Scientist: Which surface of the target does this nanobody cover?

Colleague: A patch of helices and loops, part hydrophobic and part charged, on an aminoacyl carrier protein from an unclassified Streptomyces. All structures and outcomes here are computed, not measured, and real binding may differ.

Scientist: The target sequence is: MPYRGSVDEIMRSVAEAVRHHSARADAPASLPDADAPLKEAGLDSLALVGLLSHLEEHFAVFFPDRMLTRETFHSVRTVAEAVRELRGEG

The starting nanobody is: QVQLVESGGGLVQPGGSLRLSCAASGFTLSDYRVGWFRQDPGKEREFVAALPWSGSSAAYADSVKGRFTISRDNAKNTLYLQMNNPKPEDTAVYYCARLDPKVVDGIFIPKDYWGQGTQVTVSS

Numbering runs sequentially along each chain, without an antibody scheme, and edits are always in the binder.

Round 1 is A50→N/S56→N/L99→M/I107→Y. A50 in CDR2 and L99 in CDR3 rest against target F62, S56 grazes target E57, and I107 meets target R70. What happens?

Colleague: It ranks worse than the start. All four keep their partners, and binder F108 adds target V49, so the contacts don't explain the decline.

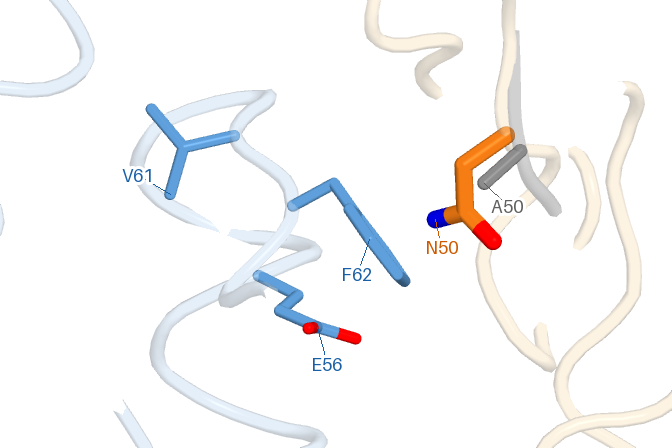
A50→N near target E56, V61 and F62, with the old side chain gray, the new one orange and the target blue. Throughout, dashed lines are the polar contacts of just the one model drawn; the text goes by what most predictions agree on, which may be fewer bonds.

Scientist: Round 2 is W53→I/G106→Y/F108→I/D112→L. In CDR2, W53 covers target V49, L52 and S53. In CDR3, G106 skims target L48, F108 nestles among target L48, L52, L68 and F73, and D112 faces the like-charged target D65.

Colleague: The predicted effect is strongly negative, with no reliable placement of the binder. Losing aromatic packing or crowding the glycine site could each be responsible.

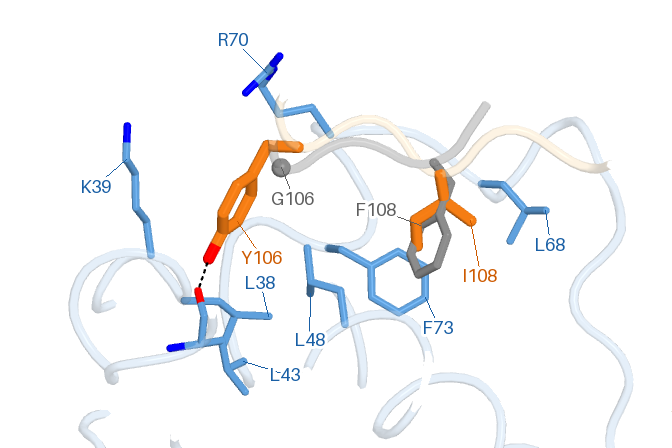
F108→I and G106→Y amid target residues including L48, L68, R70 and F73.

Scientist: Round 3 is L99→R alone, replacing the leucine against target F62.

Colleague: It ranks far worse. The arginine keeps that contact and forms a salt bridge with target D65, but this may not repay the cost of partly burying a charge.

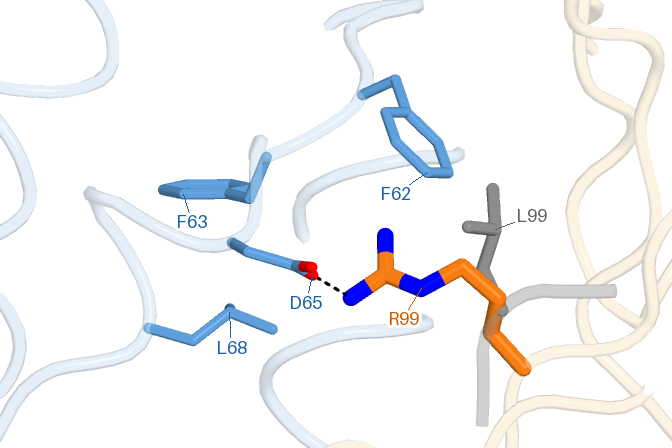
L99→R beside target F62, F63, D65 and L68.

Scientist: What about round 4, A50→H/W53→Y/A58→S/D112→E? A58 in CDR2 brushes target A60, while the others start at target F62, the V49 helix and D65.

Colleague: The ranking is about level, so the start stays the current lead. H50 touches target E56 as well as F62, Y53 keeps only target S53, and S58 and E112 behave like their predecessors. Gains and losses may cancel.

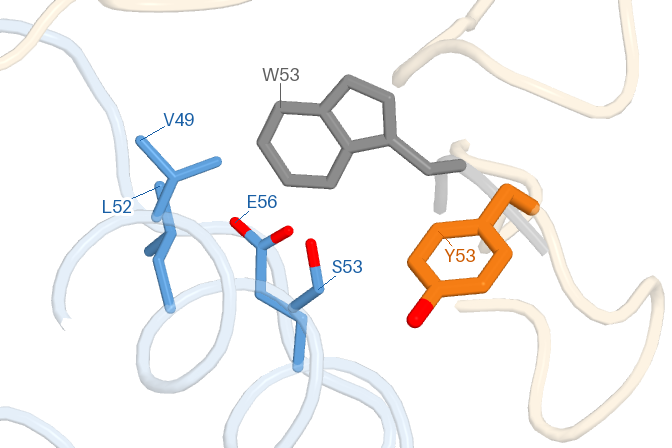
W53→Y with target V49, L52, S53 and E56.

Scientist: Round 5 is G106→A, adding a methyl group where CDR3 skims target L48.

Colleague: The modelled interface deteriorates sharply, and no dependable complex emerges. Perhaps there is no room for a side chain, or the loop needs a backbone shape that favors glycine.

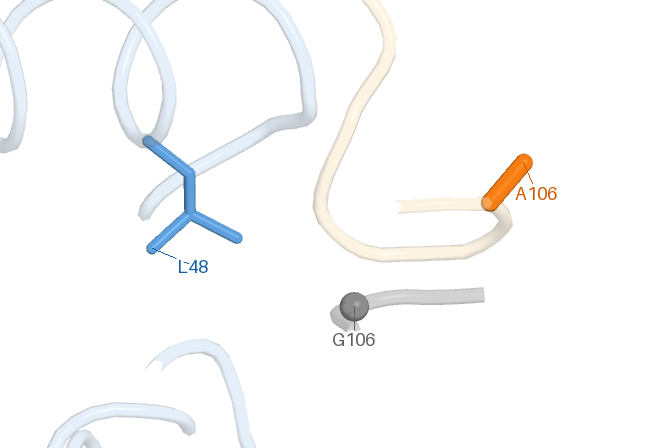
G106→A near target L48, overlaid on the earlier design's pose.

Scientist: Round 6 is S57→K. This CDR2 serine lies against target E57 and hydrogen-bonds to its backbone.

Colleague: The predicted effect is neutral, and the edit is not kept. Lysine touches target E57 and A60 without that bond, while binder P52 leaves target E57. The added packing may offset those losses.

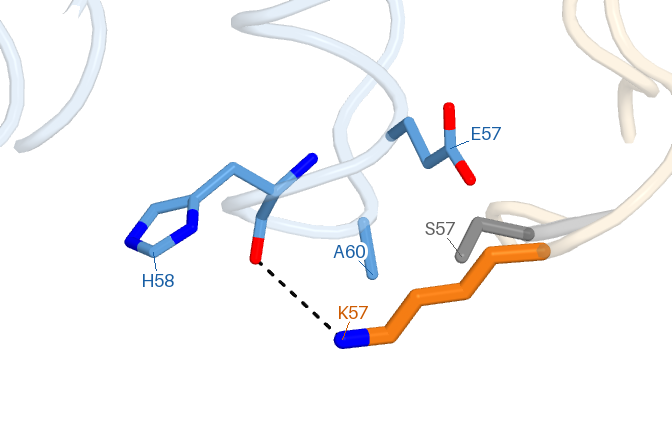
S57→K beside target E57, H58 and A60.

Scientist: Round 7 is W53→Y/S57→K/F108→Q/P110→S. Two familiar CDR2 edits along the target helix join changes to F108, in its hydrophobic pocket, and P110, against target D65.

Colleague: It ranks far worse, with no trustworthy docking. The first two edits appear in neutral rounds, so suspicion falls on the polar glutamine or the lost proline rigidity.

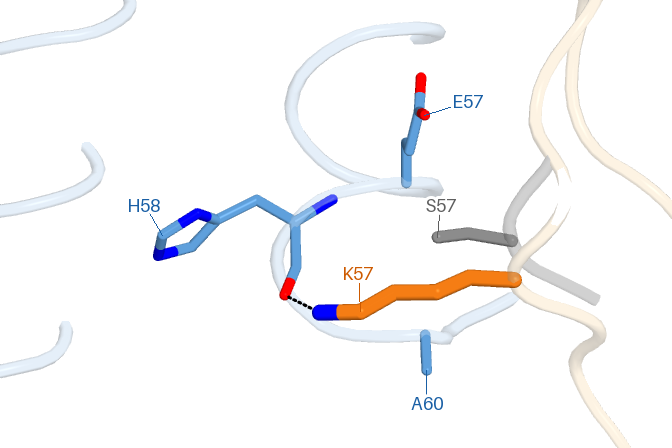
S57→K in this combination, with target E57, H58 and A60.

Scientist: Round 8 is K102→S, at a CDR3 position with no consistent target contact.

Colleague: The modelled interface improves, making this the current lead. Serine has no steady partner either, but binder P101 moves from target L68 to L52, V103 gains target V49, and P110 gains target L68. Meanwhile P52 loses target E57 and W53 loses target L52. The benefit looks indirect, perhaps from the loop settling differently.

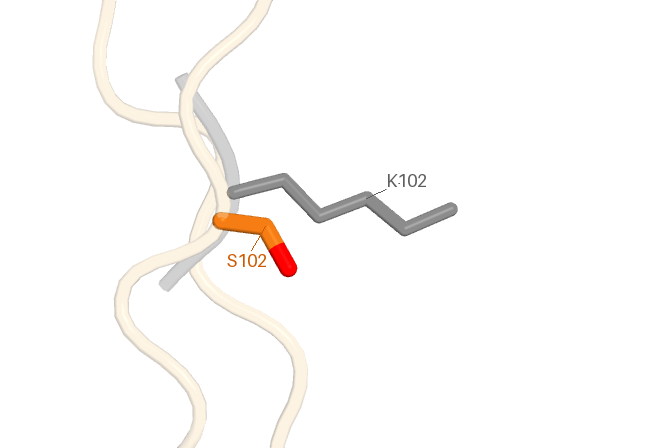
K102→S, with no target residue near enough to draw.

Scientist: With S102 carried forward, round 9 is W53→S/V103→I/G106→K/I107→N. W53 now touches target S53, V103 spans target S45, L48 and V49, G106 grazes target S45 and L48, and I107 meets target R70.

Colleague: The predicted effect is very negative, leaving the binder's position uncertain. Replacing G106 might suffice, given the alanine result, though the others could contribute.

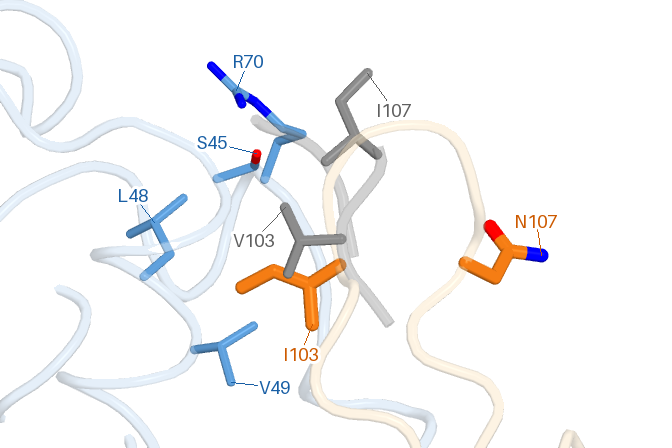
V103→I and I107→N with target S45, L48, V49 and R70.

Scientist: Round 10 repeats L99→R, beside target F62, now with S102 present.

Colleague: Again it ranks far worse. R99 touches target F62 and pairs with target D65. Binder D105 gains a backbone hydrogen bond to target R70 and P52 regains target E57, but the recent gains of V103 and P110 vanish. The loop may accommodate arginine poorly.

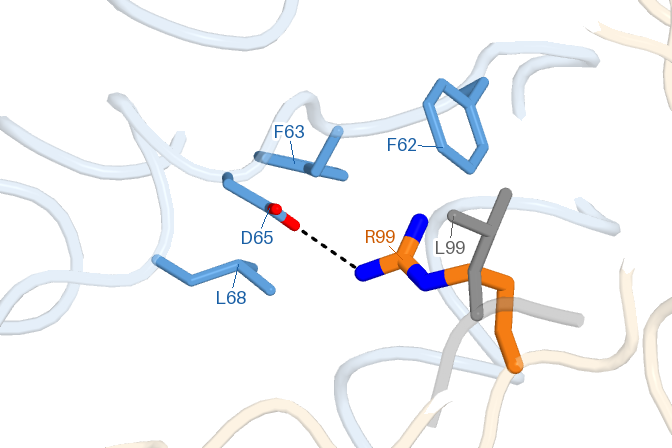
L99→R in the S102 design, near target F62, F63, D65 and L68.

Scientist: And round 11, I107→V, shortening the side chain against target R70?

Colleague: The ranking hardly moves, and isoleucine stays. Valine only just reaches that arginine, suggesting this packing contributes little.

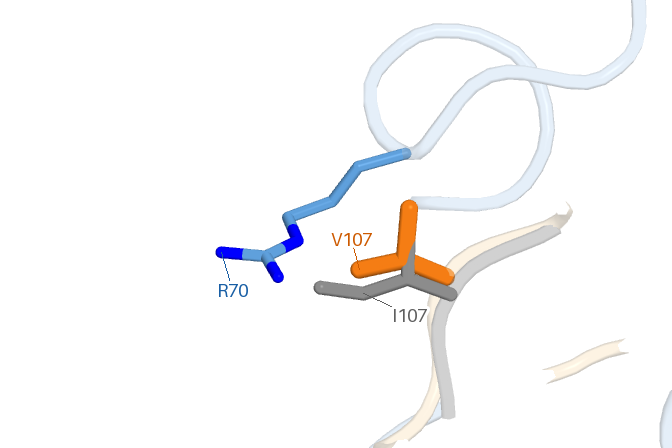
I107→V next to target R70.

Scientist: Round 12 is S56→G. In the current lead, this CDR2 serine hydrogen-bonds to target E57.

Colleague: The modelled interface deteriorates. Glycine scarcely contacts the glutamate, and neighboring binder S57 loses both its bond and its packing there. The missing hydroxyl or added flexibility probably loosens this turn.

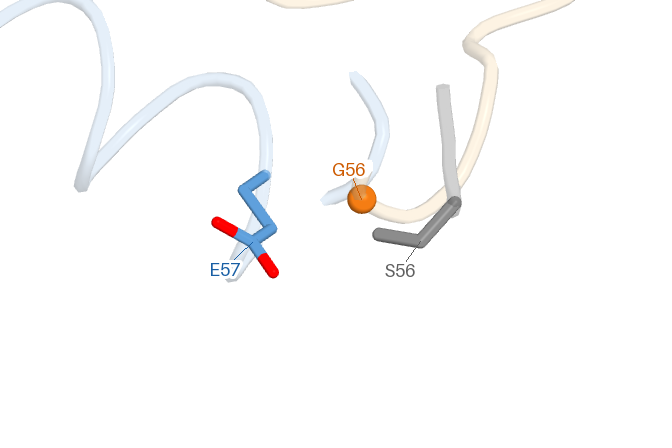
S56→G next to target E57.

Scientist: Round 13 is S54→Y/P101→G/V103→I/F108→D. S54 hydrogen-bonds to target E57, P101 touches target L52, V103 lies by target S45, L48 and V49, and F108 fills its pocket.

Colleague: It ranks far worse, and no convincing arrangement is found. Aspartate among leucines and a phenylalanine is a likely cause, although it isn't tested alone.

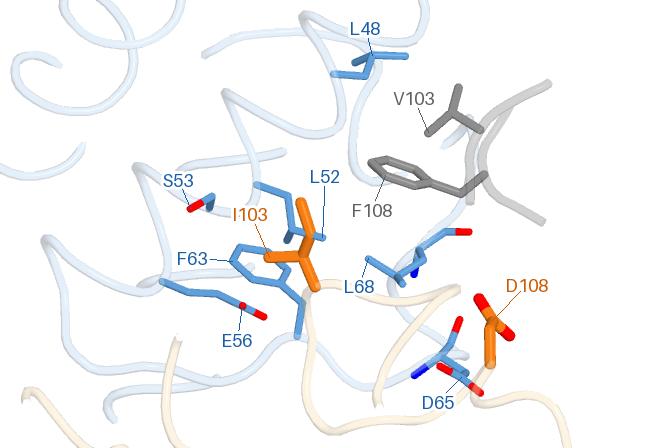
V103→I and F108→D overlaid on the earlier pose, with target residues including L48, L52 and L68.

Scientist: Round 14 is A58→P/A59→Y/D105→N/G106→L. A58 brushes target A60, A59 rests on target V61, D105's backbone bonds to target S45, and G106 skims target S45 and L48.

Colleague: The modelled interface deteriorates badly, with no reliable contacts to read. That fits a need for glycine at 106, but proline could also distort CDR2.

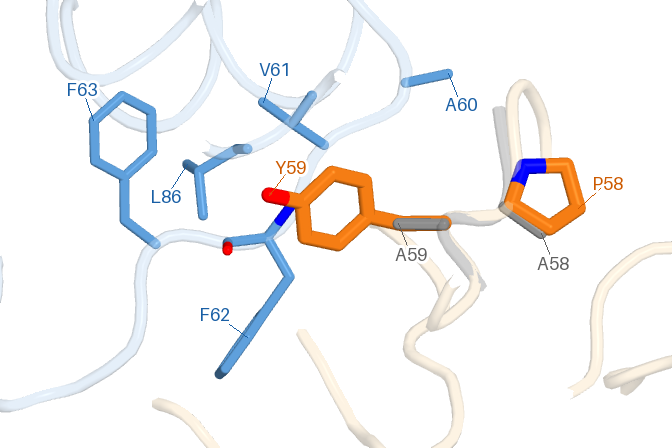
A59→Y and A58→P overlaid on the earlier pose, near target A60, V61, F62, F63 and L86.

Scientist: Round 15 is S57→R/A58→T/P101→E/D112→S. The old residues sit at target E57, A60, L52 and D65, respectively.

Colleague: The predicted effect is strongly negative, and the binding geometry is unresolved. A glutamate beside hydrophobic target L52 is one plausible reason.

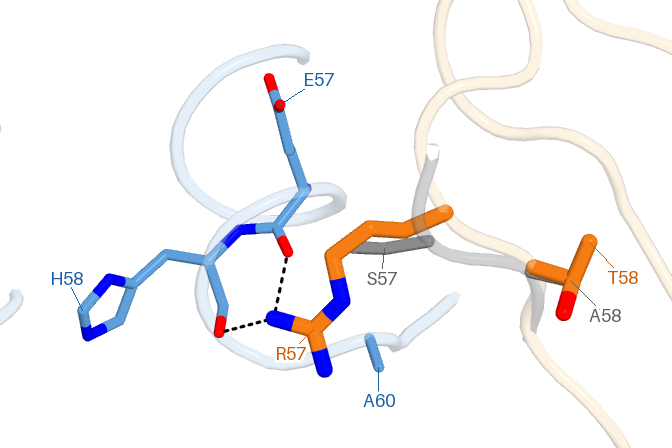
S57→R and A58→T with target E57, H58 and A60.

Scientist: Round 16 is D31→N/L99→R/P101→V/D112→Y. D31 in CDR1 has no regular partner, L99 touches target F62, P101 touches target L52, and D112 still faces target D65.

Colleague: It ranks better and becomes the current lead. R99 now forms salt bridges with both target E56 and D65, lies against target F62 and hydrogen-bonds to target F63's backbone. Binder R33 shifts its hydrogen bond from that backbone to target V61's, and P52 regains target E57. Y112 touches and hydrogen-bonds to target D65, V101 keeps target L52, and N31 stays unengaged.

Arginine alone ranks far worse twice, so context seems decisive. Removing the repulsion at 112 or the proline at 101 may let it fit, but no single edit can take the credit.

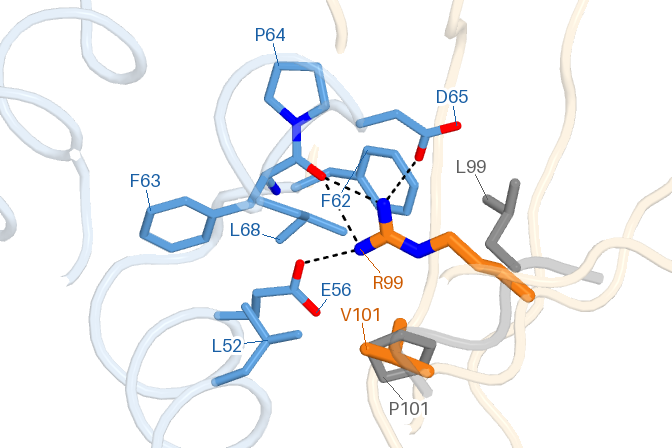
L99→R and P101→V among target residues including L52, E56, F62, F63 and D65.

Scientist: Keeping all four, round 17 adds S54→T/A59→Y/F108→S/P110→H. S54 bonds to target E57, A59 meets target V61 and F62, F108 occupies its pocket, and P110 touches target D65 and L68.

Colleague: It ranks far worse, without a credible docked structure. Small, polar serine would probably leave the pocket unfilled, though the bulkier replacements might also clash.

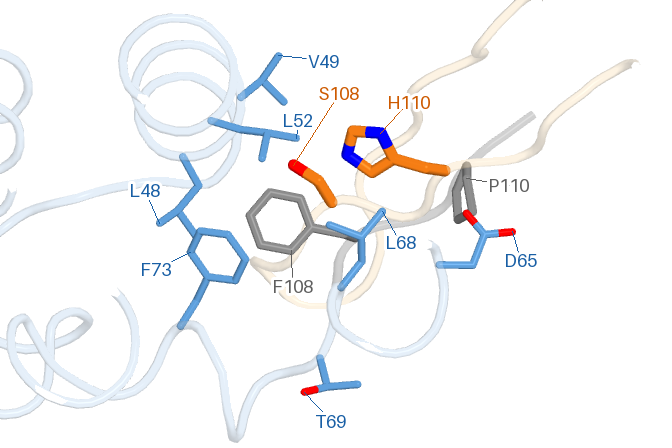
F108→S and P110→H with target residues including L48, L52, D65, L68 and F73.

Scientist: Round 18 is R99→F/V101→S/D105→G/F108→V. R99 links target E56 and D65, V101 and F108 share target L52, and D105 now holds target R70 by a salt bridge and a backbone hydrogen bond.

Colleague: The modelled interface deteriorates severely, and the binder has no clear placement. Losing charge pairs and hydrophobic bulk together is probably too much.

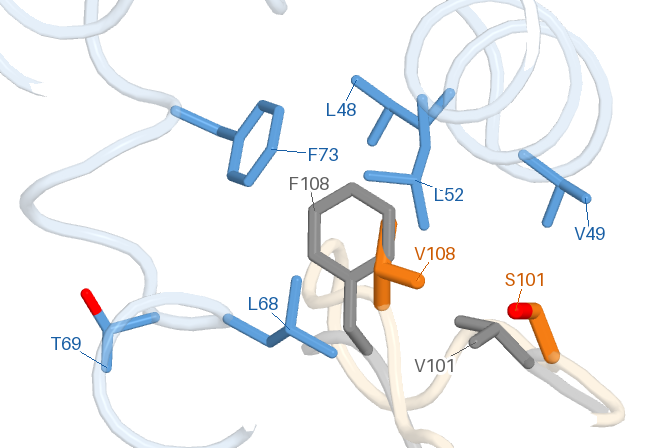
F108→V and V101→S near target L48, V49, L52, L68, T69 and F73.

Scientist: Round 19 is S56→K/R99→Y/F108→V/P110→N. S56 now only grazes target E57, R99 bridges the two target acids, F108 fills its pocket, and P110 meets target D65 and L68.

Colleague: The predicted effect is negative. K56 has no stable partner, Y99 keeps only target F62, V108 keeps only target L48, and N110 hydrogen-bonds to target D65. Binder V101 gains target V49, but R33 loses its packing and its bond to target V61. The emptier pocket and R99's lost salt bridges likely outweigh the gains.

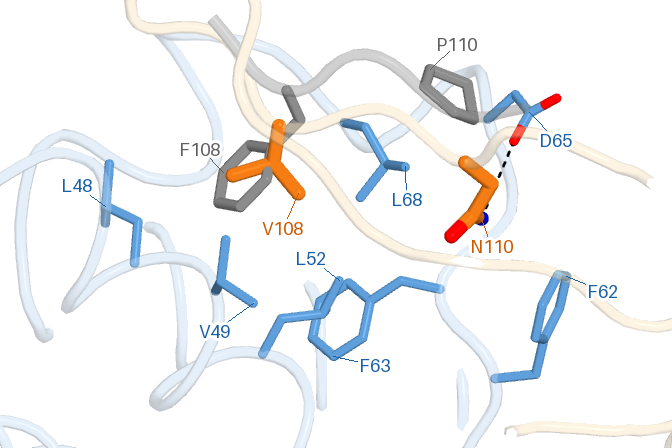
F108→V and P110→N with target residues including L48, L52, D65 and L68.

Scientist: Which design is best overall?

Colleague: The one from round 16, carrying D31→N/L99→R/P101→V/K102→S/D112→Y. It ranks far better than the start, and its interface is predicted with confidence.

Its sequence is: QVQLVESGGGLVQPGGSLRLSCAASGFTLSNYRVGWFRQDPGKEREFVAALPWSGSSAAYADSVKGRFTISRDNAKNTLYLQMNNPKPEDTAVYYCARRDVSVVDGIFIPKYYWGQGTQVTVSS

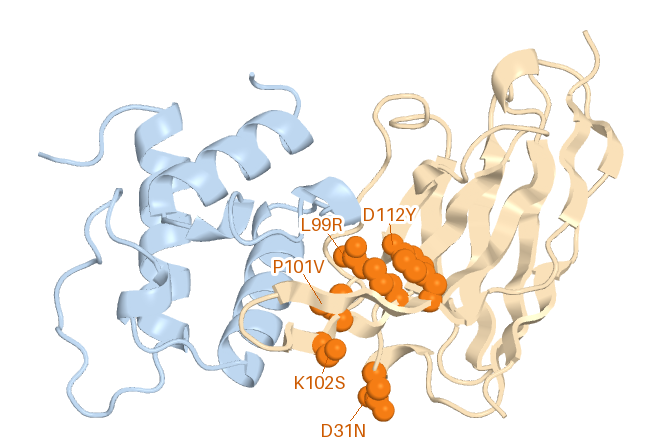
The final complex, with the target pale blue, the binder pale orange and side chains that differ from the start as orange spheres.

Scientist: So what does this target want from a binder?

Colleague: The predictions favor two hydrophobic anchors. Binder F108 fills the pocket of target L48, L52, L68 and F73, with V101 and V103 on the adjoining helix. Binder F37 and F47 in the framework join A50 and A59 around target F62.

Around these they favor complementary polar groups: R33 at target E56, CDR2 serines near target E57, D105 at target R70, and tyrosine at 112 by target D65. R99 between the target's acids is favored only with its companion edits, and serine beats lysine at 102 without steady contact.

They argue against any side chain at 106, glycine at 56, and small or polar residues at 108, although that position only ever changes alongside others.